Interviewer: The target is the bulb-type lectin domain of Arabidopsis thaliana G-type lectin S-receptor-like serine/threonine-protein kinase At5g24080.

Target sequence: IGLGSKLKASEPNRAWVSANGTFAIGFTRFKPTDRFLLSIWFAQLPGDPTIVWSPNRNSPVTKEAVLELEATGNLVLSDQNTVVWTSNTSNHGVESAVMSESGNFLLLGTEVTAGPTIWQ

Starting minibinder: MSYPDPEYGRNFLKVARKLVKYRPSKHPKKVQKMLKELEKLVKNGVPLSYSEASKMAKDLIKVIKQ

In silico complex, binder last:
Amino acid sequence: IGLGSKLKASEPNRAWVSANGTFAIGFTRFKPTDRFLLSIWFAQLPGDPTIVWSPNRNSPVTKEAVLELEATGNLVLSDQNTVVWTSNTSNHGVESAVMSESGNFLLLGTEVTAGPTIWQ
Amino acid sequence: MSYPDPEYGRNFLKVARKLVKYRPSKHPKKVQKMLKELEKLVKNGVPLSYSEASKMAKDLIKVIKQ
């Protein structure tokens, strides 16, 4: 997942999925409302997502919300003109991200060949 | 960065309960013991880190698949 990559709440079937399909990160509908949570969920069960993490569980967003890995390396959840949540990783050397099989969404630097994880 | 939060235990307990329901185990007593340990932490409001809660669920999944 590279800099400038986005997920949109208006496209909730789009998700970033771990290598073996164990976990996914994306938008889950906050039923019965028309609002959404940015969520990590365990993806190997049938039925509704079993959510394991959400940064906006108390502040559901509209379908206009966007998750972006910005060019600065900051992971930002915004809803229209309002920043709802951020990883606070601007200018920390983040150049990519991965949804790990451990259930963590990892922000990675490319300038170190040992691949240190900057944010979990 | 994930700080300890009682919600992580609750969330991963939901995963564990669904897995026990949908995947019968050859080790039902061990699975139930592990599930009860996680349930006890959740009932007592223990704030697990994300990694701690995830590991307890993964250990249970491993036993279910044996």

All structures and binding effects are computed, not measured.

What do the binder mutations p.Phe12Ala and p.Lys58Gln do?

Designer: They score below the starting design, our reference. Phe12 rests against target Phe23 and Val52, and Lys58 against target Ser102. The variant cannot be placed reliably; losing the aromatic ring may matter, but neither mutation is isolated.

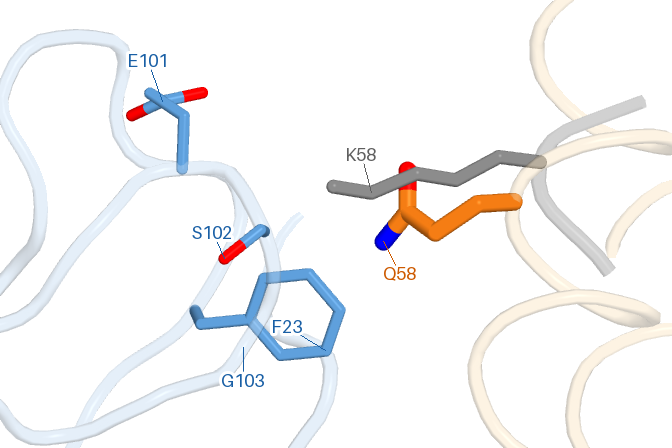
Binder p.Lys58Gln, old side chain gray and new orange, with target Phe23, Glu101, Ser102 and Gly103 in blue. In every panel, a dashed line is a polar contact in that particular model; the description keeps to bonds found in a majority of the models.

Interviewer: And p.Phe12Glu with p.Leu19Ile?

Designer: Also below the reference, with an uncertain binding position. Leu19 normally meets target Phe42. Glutamate probably suits Phe12's nonpolar surroundings poorly, though isoleucine's different branching could contribute.

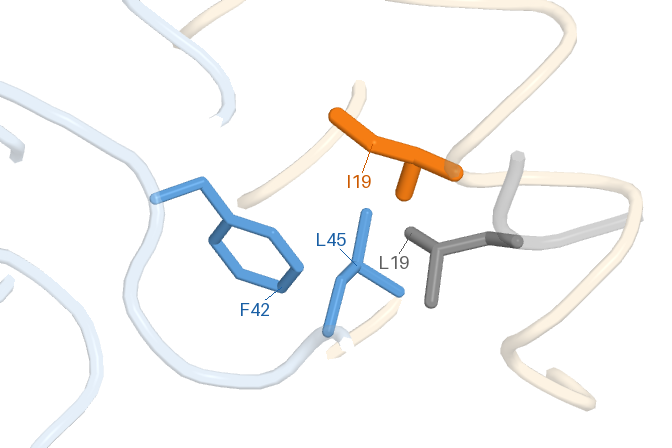
Binder p.Leu19Ile with target Phe42 and Leu45.

Interviewer: What about p.Met1Ser?

Designer: It scores below the reference. Both residues only graze the target, so local contacts explain little. Elsewhere, new hydrogen bonds form, but binder Tyr8 and Asn11 lose their hold on target Trp53 and Val52, respectively.

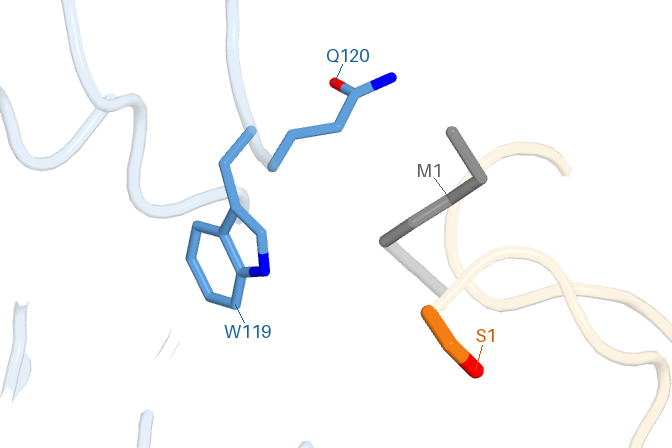
Binder p.Met1Ser with target Trp119 and Gln120.

Interviewer: How do p.Tyr50Asn and p.Ser54Thr fare in helix 3?

Designer: Below the reference, without a dependable placement. Binder Tyr50 lies against target Val52, Trp53, Gly103 and Asn104 and hydrogen-bonds to Gly103's backbone, while binder Ser54 bonds to target Ser102's backbone. Asparagine may be too small to cover that surface.

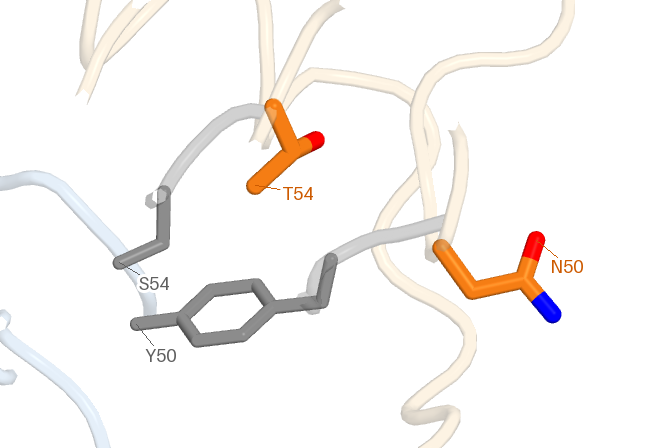
Binder p.Tyr50Asn and p.Ser54Thr, with the old binder overlaid on the new pose.

Interviewer: And p.Lys18Trp with p.Tyr50Trp?

Designer: That pair scores far below the reference. Lys18, in helix 1, touches target Leu45 and hydrogen-bonds to target Thr50. Either bulky tryptophan might fit badly, but the modelled complex is too uncertain to tell.

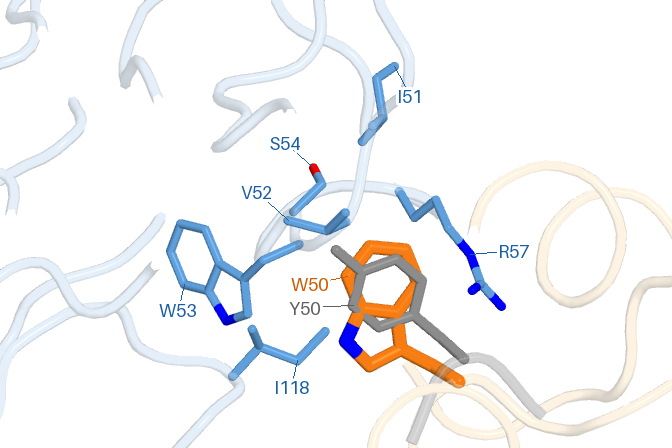
Binder p.Tyr50Trp, the old binder overlaid on the new pose, with target residues including Val52, Trp53 and Arg57.

Interviewer: What does p.Ile61Trp do?

Designer: It scores far above the reference and replaces it. Isoleucine, in helix 3, hardly reaches target Phe42, whereas tryptophan settles against both Phe42 and Gln44. The larger ring plausibly covers exposed nonpolar surface. Binder Arg23 also gains a hydrogen bond to Gln44's backbone, although binder Asp5 loses its salt bridge to target Arg57.

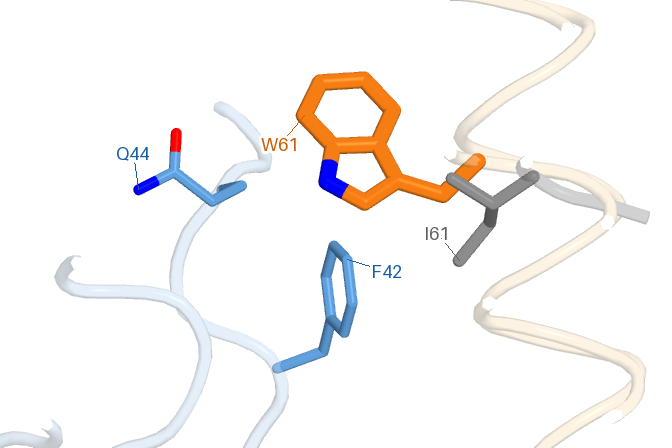
Binder p.Ile61Trp with target Phe42 and Gln44.

Interviewer: Next, p.Glu7Gln with p.Tyr22Ile?

Designer: They score about level with the reference, which stays. Gln7 gives up glutamate's salt bridge to target Arg57, while Ile22 keeps tyrosine's contact with target Pro46 and adds Leu45. These helix 1 changes may offset each other, or both may matter little.

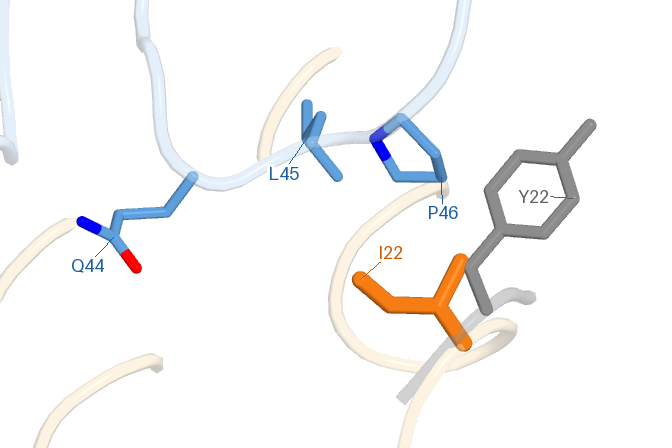
Binder p.Tyr22Ile with target Gln44, Leu45 and Pro46.

Interviewer: And p.Glu7Gln with p.Asn11Val?

Designer: Slightly above the reference, so both carry forward. The salt bridge disappears again, and Val11 still touches target Val52 but cannot make asparagine's hydrogen bond to its backbone. These losses don't explain the gain.

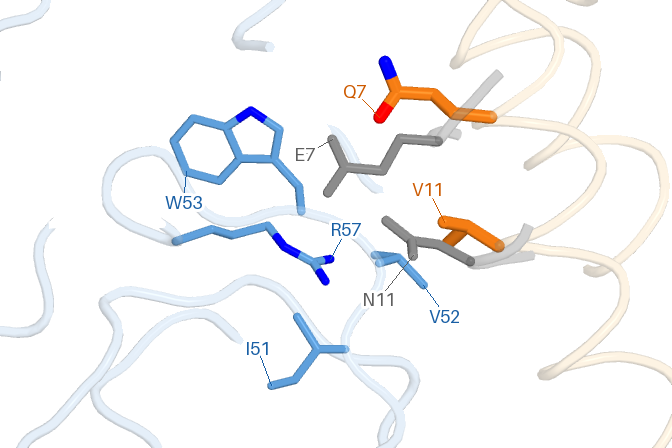
Binder p.Asn11Val and p.Glu7Gln with target Ile51, Val52, Trp53 and Arg57.

Interviewer: What happens on reverting with p.Val11Asn?

Designer: It scores about the same, so Val11 stays. The hydrogen bond to target Val52 returns, and binder Ser2 gains bonds to the target backbone at Ile118 and Trp119. Either compact residue seems acceptable, and extra hydrogen bonds needn't improve predicted binding.

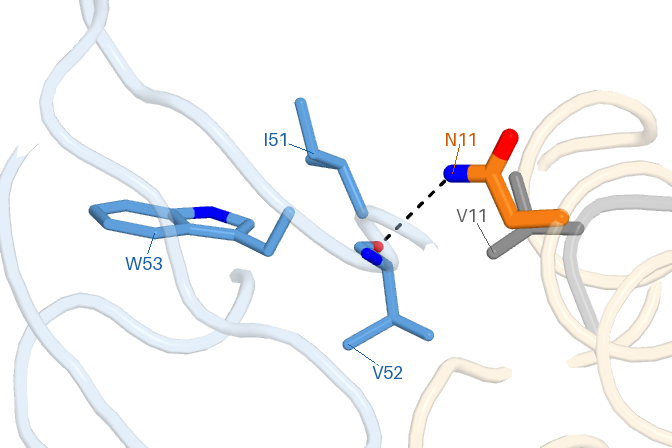
Binder p.Val11Asn with target Ici51, Val52 and Trp53.

Interviewer: How about p.Val15Tyr?

Designer: This step falls far below the reference. Val15, in helix 1, sits against target Phe42. Tyrosine probably overfills that space, though there is no trustworthy structure to confirm it.

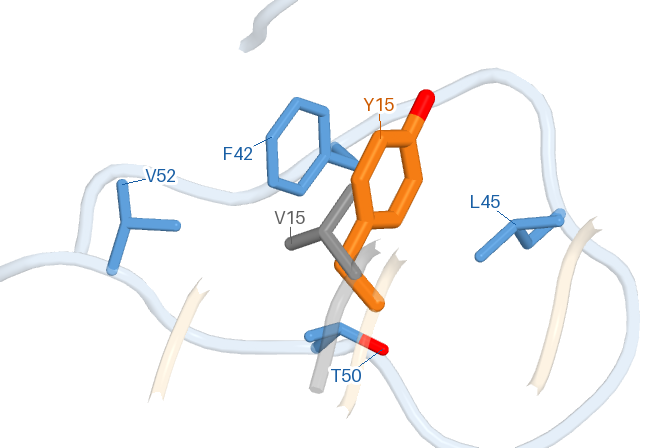
Binder p.Val15Tyr with target Phe42, Leu45, Thr50 and Val52.

Interviewer: And p.Lys18Leu?

Designer: Leucine scores below the reference. It preserves lysine's contacts with target Leu45 and Thr50 but loses the hydrogen bond to Thr50. That suggests lysine's polar tip is useful alongside its hydrocarbon stem.

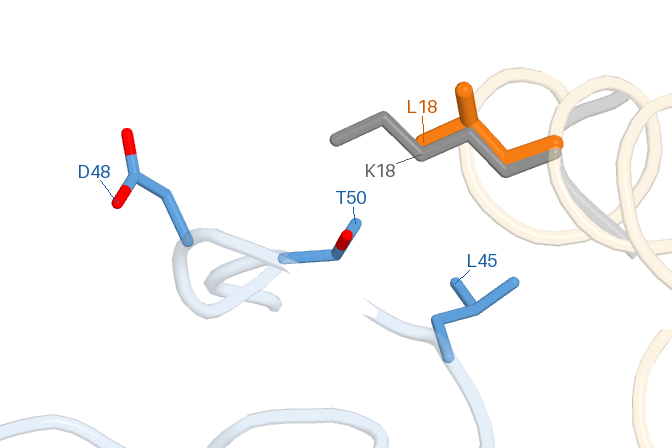
Binder p.Lys18Leu with target Leu45, Asp48 and Thr50.

Interviewer: What of p.Tyr22Met with p.Tyr50Met?

Designer: Together they score below the reference. Met22 touches target Leu45 as well as Pro46. Met50 keeps tyrosine's neighbours but loses the hydrogen bond to target Gly103, and binder Trp61 parts from target Phe42. Either loss could matter, and neither mutation can be singled out.

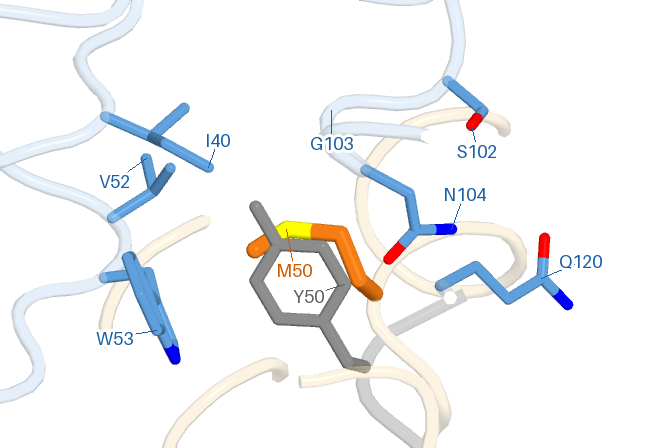
Binder p.Tyr50Met with target residues including Val52, Trp53, Gly103 and Asn104.

Interviewer: And the loop mutations p.Ser2Asn and p.Arg23Tyr?

Designer: They score slightly above the reference and are kept. Where serine only brushes target Gln120, Asn2 rests against it and forms a hydrogen bond. Tyr23 retains arginine's bond to target Gln44's backbone and adds packing against that residue. Either closer fit could help.

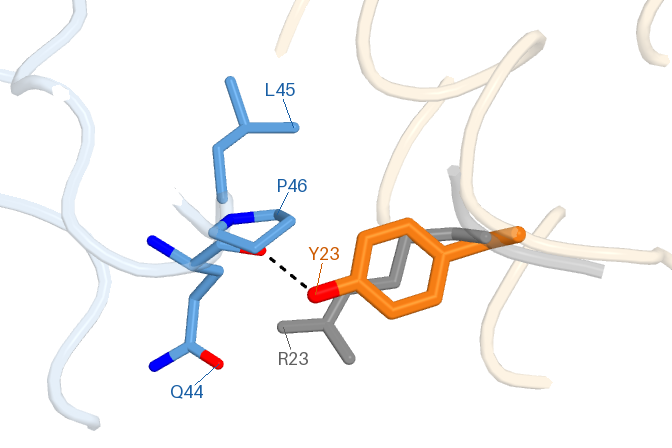
Binder p.Arg23Tyr with target Gln44, Leu45 and Pro46.

Interviewer: What about p.Val11Asn with p.Lys58Val?

Designer: Slightly above, making this the reference. Asn11 regains its bond to target Val52's backbone. Position 58 trades lysine's salt bridge and hydrogen bond with target Glu101 for nonpolar contact with target Phe23. Since p.Val11Asn alone changes little, Val58 may be responsible, although that earlier step has a different background.

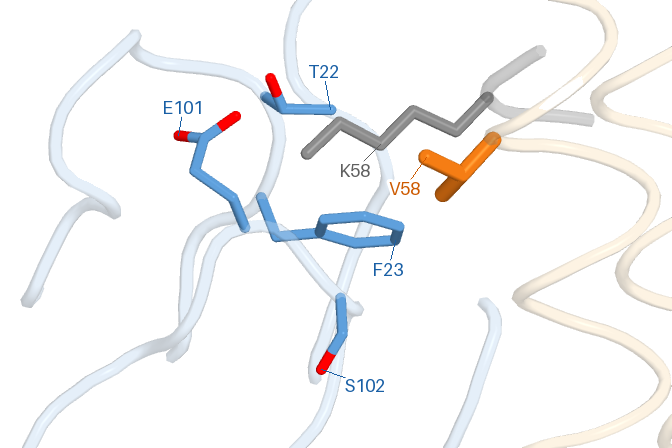
Binder p.Lys58Val with target Thr22, Phe23, Glu101 and Ser102.

Interviewer: And p.Asp5Arg with p.Asn11Trp?

Designer: They score far below the reference. Neither residue at loop position 5 holds steady contact with the target. Trp11 reaches target Phe23, Thr50 and Val52, bonding to Thr50's backbone instead of Val52's. However, the binder shifts, and its Phe12 loses target Phe23 while its Met1 loses target Trp53 and Trp119. Tryptophan may be displacing useful contacts, though Arg5 could contribute.

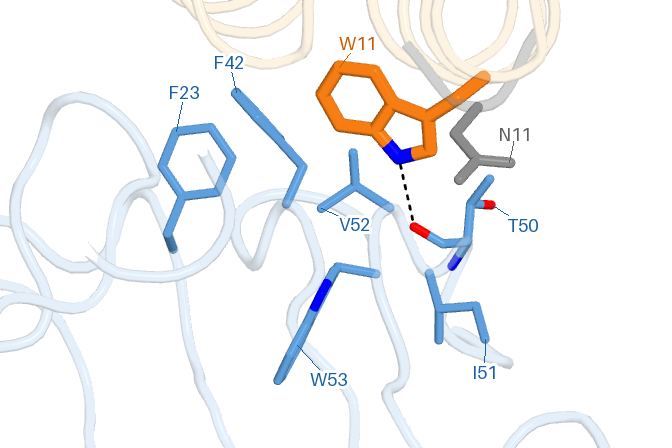
Binder p.Asn11Trp with target residues including Phe23, Thr50 and Val52.

Interviewer: Which design is best overall?

Designer: The one carrying p.Ser2Asn, p.Glu7Gln, p.Arg23Tyr, p.Lys58Val and p.Ile61Trp. It scores far above the start, with a confidently predicted interface.

Its sequence: MNYPDPQYGRNFLKVARKLVKYYPSKHPKKVQKMLKELEKLVKNGVPLSYSEASKMAVDLWKVIKQ

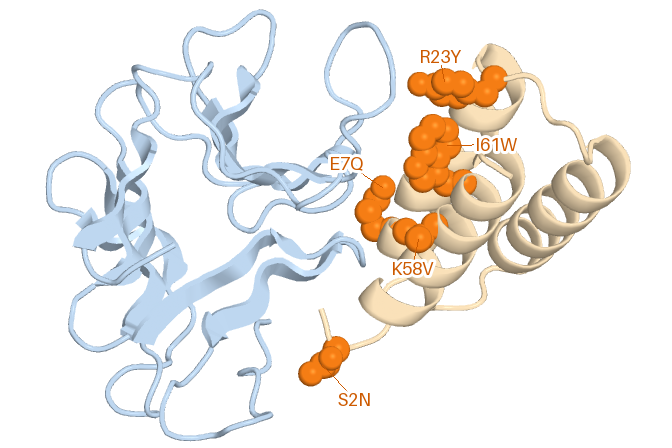
The final complex, target pale blue and binder pale orange, with side chains that differ from the start as orange spheres.

Interviewer: What does this target want from a binder?

Designer: The predictions favor nonpolar side chains sized to their sites, supported by hydrogen bonds. The clearest gain comes from Trp61 against target Phe42 and Gln44. In helix 1, they favor aromatic Phe12 against target Phe23 and Val52, small Val15 beside target Phe42, compact asparagine or valine at 11, and Lys18 bonding to target Thr50. In helix 3, Tyr50 supplies both a broad ring and a bond to target Gly103, although its evidence, like Phe12's, comes from paired mutations. Binder Asn2, Tyr23 and Val58 accompany smaller gains.

The predictions disfavor bulky rings at binder position 15 and probably 11, leucine at 18, and serine in place of Met1. Salt bridges to target Arg57 and Glu101 appear dispensable.